Researcher: The target is PP6R2 phosphatase, with this sequence: MFWKFDLNTTSHVDKLLDKEDVTLHELMDEDDILQECKAQNRKLLDFLCQQHCMEELVNLITHEPPVDMDEKVHVIFSMCCICKTCCFR

The starting minibinder is: GEEDLQEELLEIAEILSELALKIYKKAKKKKDPKRIRRIIRRFKELVRRFFNIFLEKDPSEEPIEDLKRIAKDLIELIKN

Backbone model:
Amino acid sequence: MFWKFDLNTTSHVDKLLDKEDVTLHELMDEDDILQECKAQNRKLLDFLCQQHCMEELVNLITHEPPVDMDEKVHVIFSMCCICKTCCFR
Amino acid sequence: GEEDLQEELLEIAEILSELALKIYKKAKKKKDPKRIRRIIRRFKELVRRFFNIFLEKDPSEEPIEDLKRIAKDLIELIKN
Repeated sequence: MFWKFDLNTTSHVDKLLDKEDVTLHELMDEDDILQECKAQNRKLLDFLCQQHCMEELVNLITHEPPVDMDEKVHVIFSMCCICKTCCFR
Repeated sequence: GEEDLQEELLEIAEILSELALKIYKKAKKKKDPKRIRRIIRRFKELVRRFFNIFLEKDPSEEPIEDLKRIAKDLIELIKN
């Protein structure tokens, strides 16, 4: 039974984003990366929508031969496409 | 209008999202690898054109209806 919730706890993703040299690889290794994308963590989405990150995601999705990576790559790619379109002006 | 363009781009984004998942699942099964490589090549070109829209100052140079048609064709191709 859980009687205490720390709703203000900084995620591991947020801690990584505070670094000056965070990489896409570091963010994708985090267990909560998908949860933060779905929560529309603004700092995370701003980082992922950078051109170099989008290029890296495309390369991972389309690598030949296919890389045996977890399912998160395609979900992150999807969230970035949708996010970019929603912010289009 | 601008809302119409955003809605079209969102539709394409949703199809790209579906394609990415289906390509990953099909490639992981390793069935018909030559066909999957052809689909991957076409998917990469489609994604490159889609993202170039956001880099260009004049998105009218990119035929949005062509991108949507190509995306739908790839969805049907990967189903078979």

Modeller: Every structure and binding outcome here is a prediction, with nothing measured.

Researcher: What does L5->M do? In the binder's first helix, L5 rests against target F88.

Modeller: It scores below the starting design, which remains our template, the design that edits build on. The variant cannot be placed reliably on the target. Perhaps branched leucine fits the aromatic ring better than flexible methionine does.

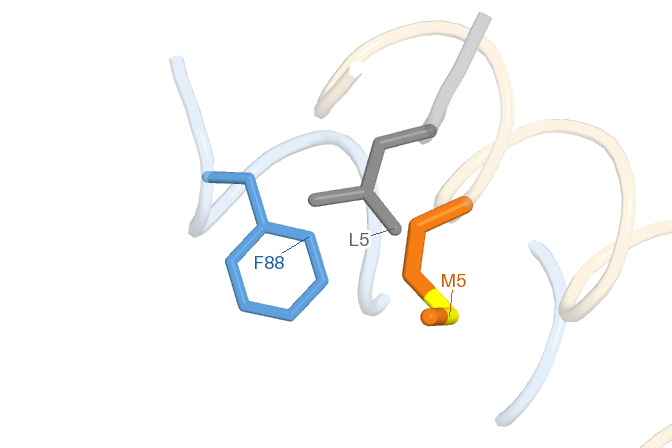
L5->M near target F88, with the old side chain gray, the new one orange and target residues blue. The close-ups each come from a single predicted structure, whose polar contacts are dashed; a bond that most other predictions lack is treated as absent in the text.

Researcher: And L10->N/F50->R? L10 lies against target I82 and T85, while F50, in the second helix, grazes target C81 and T85.

Modeller: The pair is predicted to bind more weakly, and its position on the target is uncertain. Both edits bring polar groups to a largely nonpolar patch, so either could be responsible.

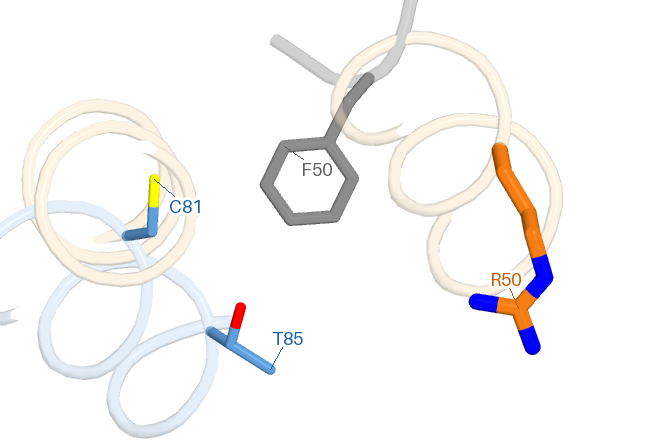
F50->R, overlaid on the template's pose, with target C81 and T85.

Researcher: Binder A13 touches target C81. What happens with A13->K?

Modeller: It underperforms in silico, with no dependable bound arrangement. Alanine probably occupies a tight space where a long, charged lysine has trouble fitting.

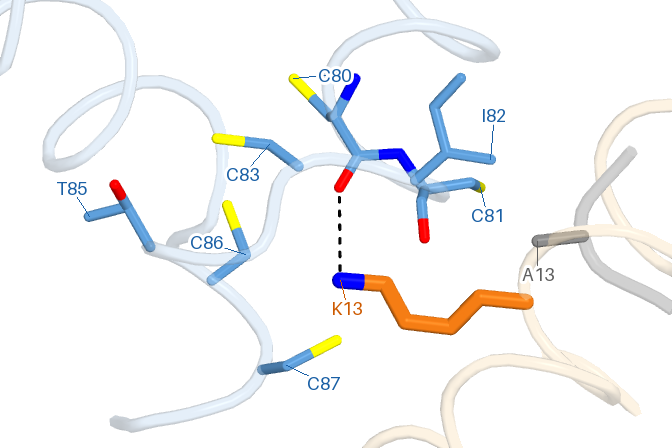
A13->K among target residues including C81, I82 and T85.

Researcher: Further along the first helix, A27 meets target P66. What about A27->R?

Modeller: This is predicted to bind more tightly and becomes the template. R27 hydrogen-bonds to the backbone of target I61 and H63 and lies along T62 and H63. Arginine's reach likely lets it engage carbonyls where the target helix ends, outweighing a lost hydrogen bond from binder Y24 to the target's M69 backbone.

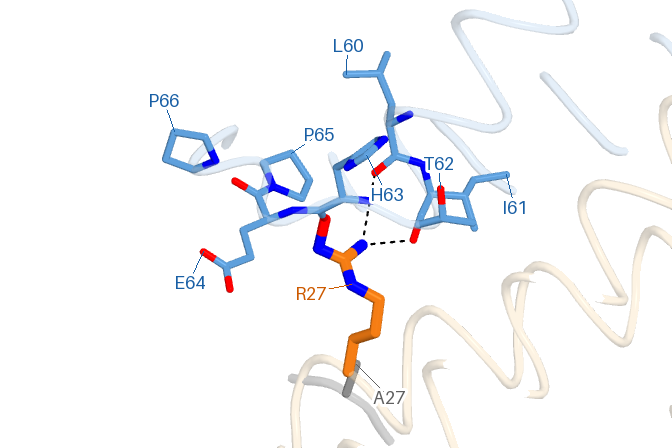
A27->R beside the target stretch from L60 to P66.

Researcher: How does Q6->K/K29->S compare? Q6 hydrogen-bonds to the target's T85 backbone, and K29 has no lasting contact.

Modeller: It scores about level, so the template stays. K6 contacts target C86 and bonds to that residue's backbone instead, while S29 finds no steady partner. Exchanging one backbone bond for another may be an even trade.

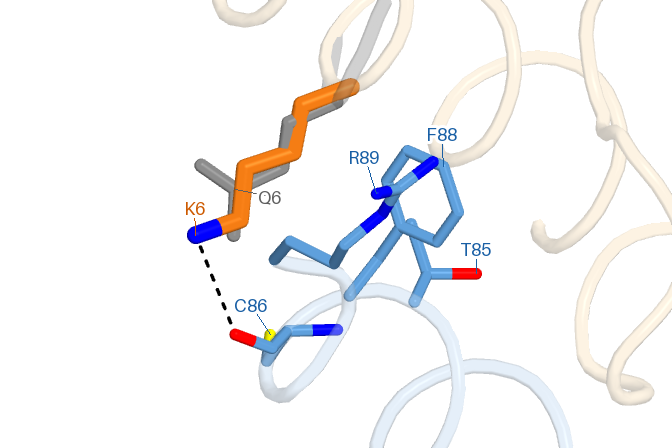
Q6->K with target T85, C86, F88 and R89.

Researcher: Take L16->F/I40->V. L16 brushes target F77, and I40, in the second helix, sits against target T62.

Modeller: The predicted effect is negative. Both positions keep their partners, and binder R27 gains a salt bridge to target E64, but binder F43, F50 and F51 lose contact with target T62, C81 and K84, respectively. The altered side-chain sizes may shift how the second helix sits.

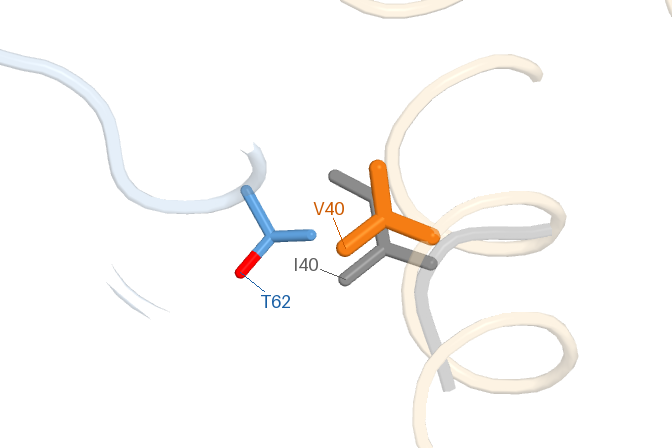
I40->V next to target T62.

Researcher: What of Q6->E/R27->S? Both original residues bond to target backbone, Q6 at T85 and R27 at I61 and H63.

Modeller: That variant is inferior by the score. E6 only skims target T85 and C86, and S27 touches target P66. Binder Y24 regains its bond to target M69 and binder I53 reaches target F88, apparently without making up the loss. Charged glutamate cannot donate a hydrogen bond as glutamine does, and serine is probably too short to replace arginine.

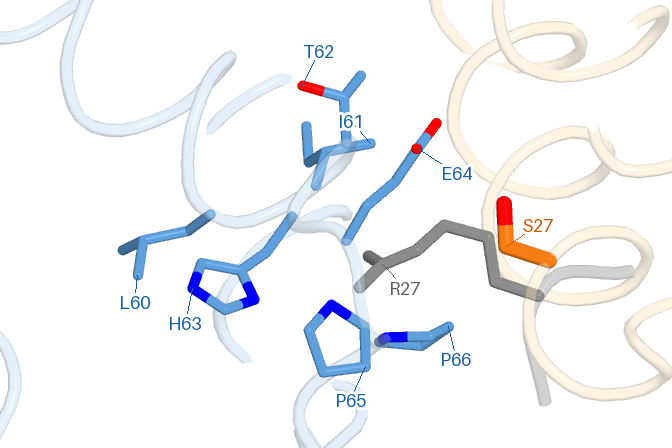
R27->S with target residues including I61, H63 and P66.

Researcher: In the second helix, F51 contacts target M54, C81 and K84, and F54 contacts target K84, T85 and F88. What follows from F51->W/F54->V?

Modeller: Predicted binding is essentially unchanged, and the edits are not kept. W51 retains target M54 and K84, and V54 retains K84 and F88. Binder P59 leaves target F88, but a new hydrogen bond from binder K57 to target Q51 may offset the reduced packing.

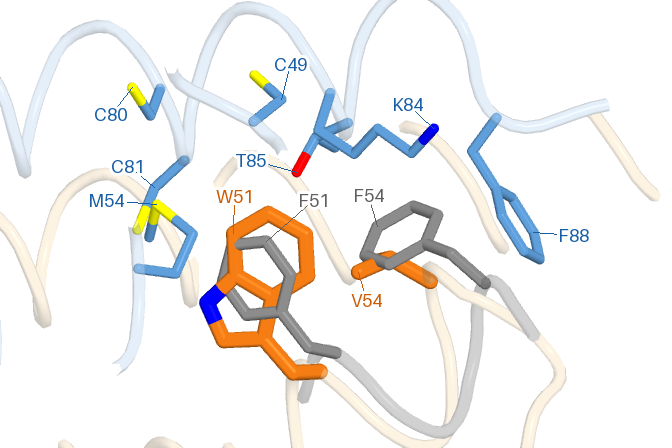
F51->W/F54->V with target residues including M54, K84 and F88.

Researcher: And L9->A/F54->H? Both original residues touch target T85 and F88, and F54 also touches target K84.

Modeller: It roughly ties with the template, which stays. A9 keeps only target T85 and H54 only target K84. Binder P59 loses target F88, while binder L16 picks up target C81. These particular contacts with F88 seem dispensable, though the structure does not show why.

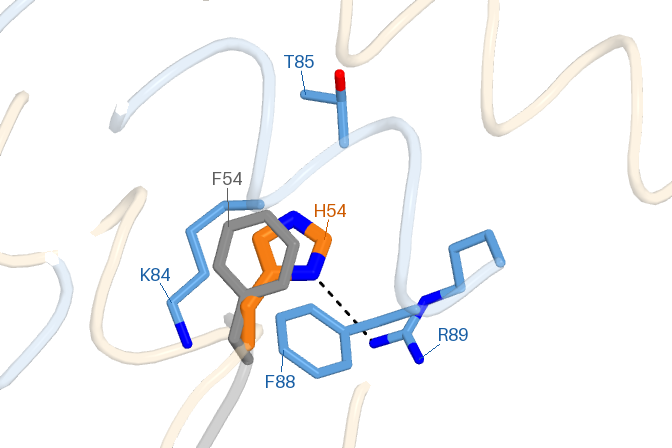
F54->H near target K84, T85, F88 and R89.

Researcher: How about A13->R/F43->I? A13 now meets target C81 and I82, and F43, in the second helix, meets target T62 and F77.

Modeller: It scores far below the template, and no trustworthy complex emerges. Arginine may crowd position 13, as suspected for lysine, while isoleucine removes an aromatic face. This variant cannot separate the two effects.

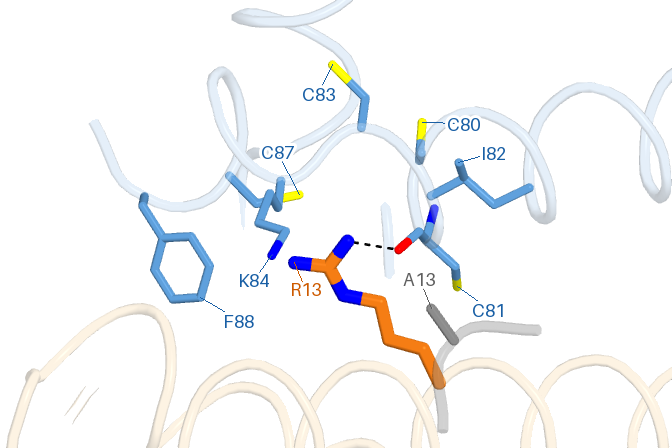
A13->R among target residues including C81, I82 and K84.

Researcher: What does Q6->K do alone, replacing the glutamine that bonds to the target's T85 backbone?

Modeller: The predicted effect is neutral, so the template keeps Q6. Lysine again touches target C86 and bonds to its backbone, suggesting that either donor serves at this helix end.

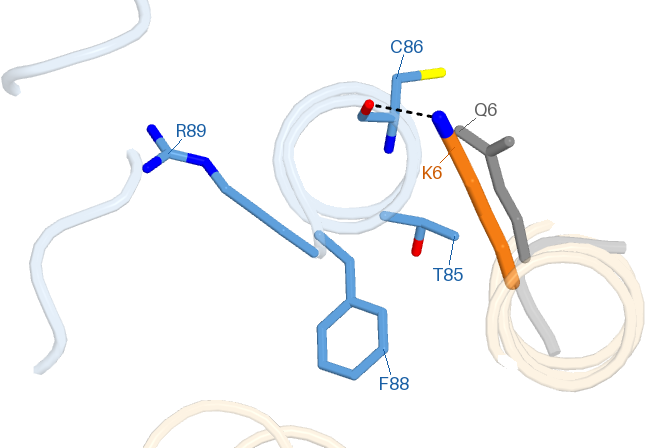
Q6->K beside target T85, C86, F88 and R89.

Researcher: And F43->Q, where the binder's ring lies against target T62 and F77?

Modeller: It is predicted to bind far more weakly, with no reliable placement. Since this is a lone edit, it points to F43 itself. A polar amide is probably a poor substitute for a hydrophobic ring beside target F77.

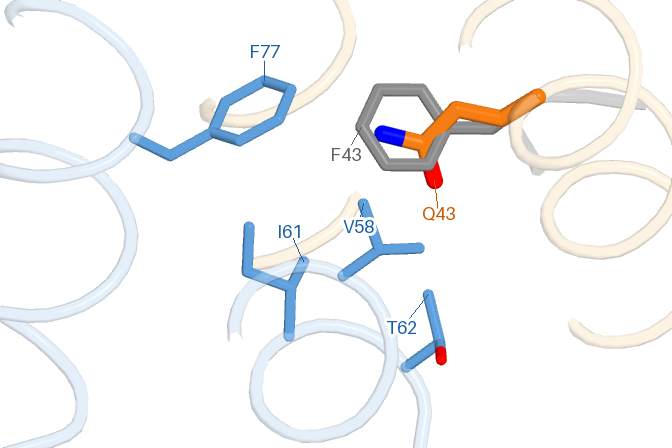
F43->Q, overlaid on the template's pose, with target V58, I61, T62 and F77.

Researcher: What does F43->S do at that same contact with target T62 and F77?

Modeller: It underperforms by a wide margin in silico, and its binding geometry is unresolved. Serine is both small and polar, so it likely leaves a hydrophobic space unfilled.

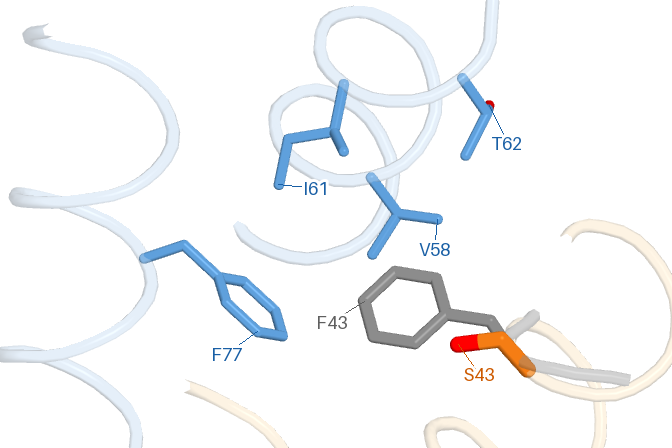
F43->S, superimposed on the template's pose, near target V58, I61, T62 and F77.

Researcher: What about A13->M, at the alanine facing target C81 and I82?

Modeller: The predicted effect is strongly negative, again without a credible docked structure. Methionine is uncharged, so charge alone cannot explain the pattern here. Limited room is the simplest inference that fits lysine, arginine and methionine.

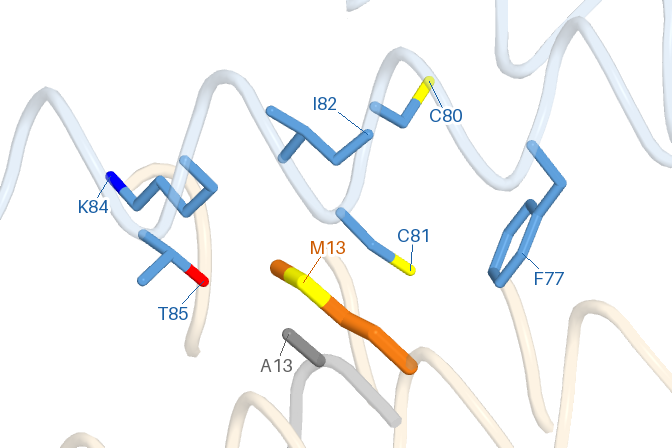
A13->M with target residues including F77, C81 and I82.

Researcher: Consider E2->R/Y24->M in the first helix. E2 makes glancing contact with target F88, and Y24 leans on target E71 and H74.

Modeller: This scores far above the template and replaces it. R2 settles against target F88, and M24 nestles among target I61, D70, V73 and H74. Binder S17 gains side-chain and backbone hydrogen bonds to target H74, and binder R27 bonds to the target's T62 backbone. Flexible methionine may fit this recess better than tyrosine, and arginine suits an aromatic neighbour, but neither edit can take sole credit.

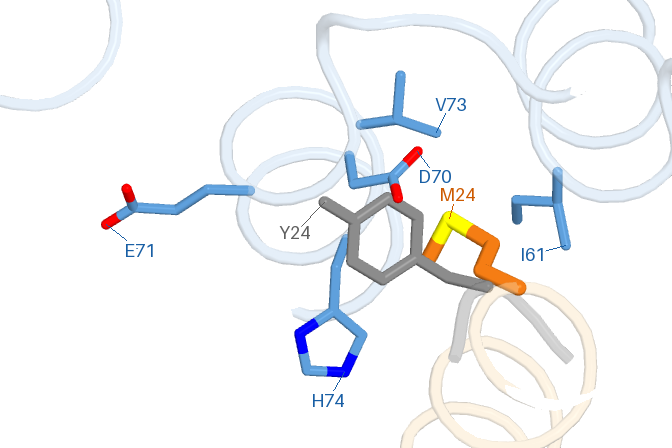
Y24->M with target I61, D70, E71, V73 and H74.

Researcher: Binder K28 touches target P66 and forms a salt bridge with target D70. How does K28->R fare?

Modeller: It is comparable by the score, and K28 stays. Arginine keeps the salt bridge, contacts target V67 and bonds to the target's P65 backbone. The shared positive charge may be what matters most.

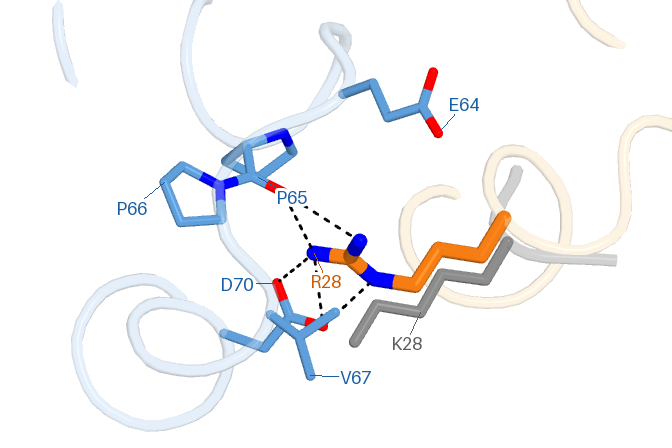
K28->R near target residues including P65, P66, V67 and D70.

Researcher: What about Q6->K/V47->F? Q6 bonds to the target's T85 backbone, and V47, in the second helix, touches target V58 and F77.

Modeller: The pair outperforms the template in silico, and both edits carry forward. K6 bonds to the target's C86 backbone and contacts F88. F47 keeps valine's partners and adds target M54, while binder F51 trades target C81 for Q51. Because Q6->K alone is neutral on an earlier template, fuller hydrophobic packing by F47 is the likelier cause, though it is not isolated here.

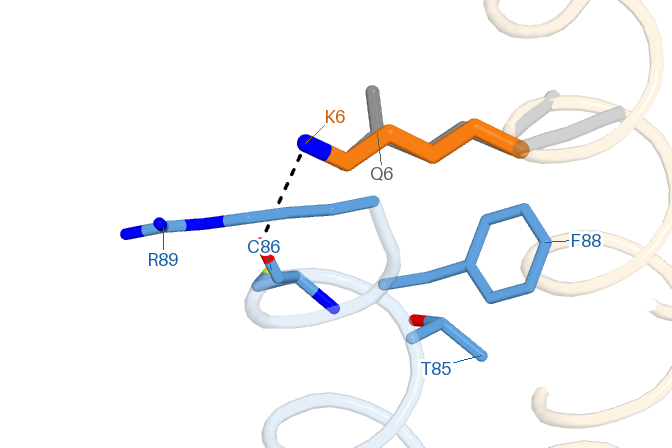
Q6->K alongside target T85, C86, F88 and R89.

Researcher: And L21->R/F47->V? L21 rests on target H74, and F47 spans target M54, V58 and F77.

Modeller: It is predicted to bind more weakly, so the template stands. R21 still touches target H74, but V47 no longer reaches target M54. Binder L10 loses target I82, although binder K6 and K44 gain target T85 and V58, respectively. This fits a preference for the larger ring at 47, but L21->R may contribute.

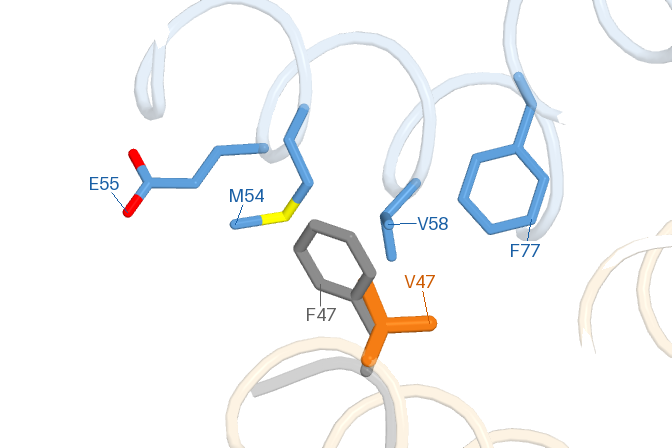
F47->V with target M54, E55, V58 and F77.

Researcher: Which design is best overall?

Modeller: The one carrying E2->R/Q6->K/Y24->M/A27->R/V47->F. It scores far above the start and has a confidently predicted interface. Its sequence is: GREDLKEELLEIAEILSELALKIMKKRKKKKDPKRIRRIIRRFKELFRRFFNIFLEKDPSEEPIEDLKRIAKDLIELIKN

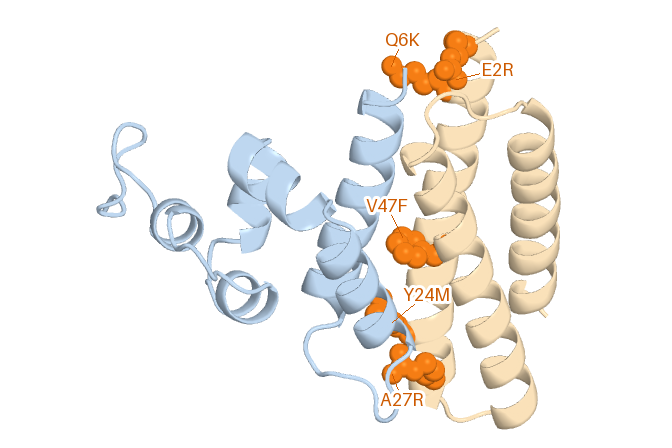
The whole final complex, with the target pale blue, the binder pale orange and side chains that differ from the start as orange spheres.

Researcher: What does this target want from a binder?

Modeller: The predictions favor a hydrophobic centre, with binder F43 and F47 covering target V58 and F77, and a small alanine at 13 facing target C81. Around it, they favor a long hydrogen-bond donor at 27 for the target backbone at I61 and H63. They also favor binder M24 near target V73 and H74, together with R2 against target F88.

There is latitude at binder position 6 for glutamine or lysine, at 28 for either positive side chain facing target D70, and at 9, 51 and 54 in the pairings tried. The predictions argue against bulk at 13, polar residues at 43, methionine at 5, and making 10 and 50 polar together.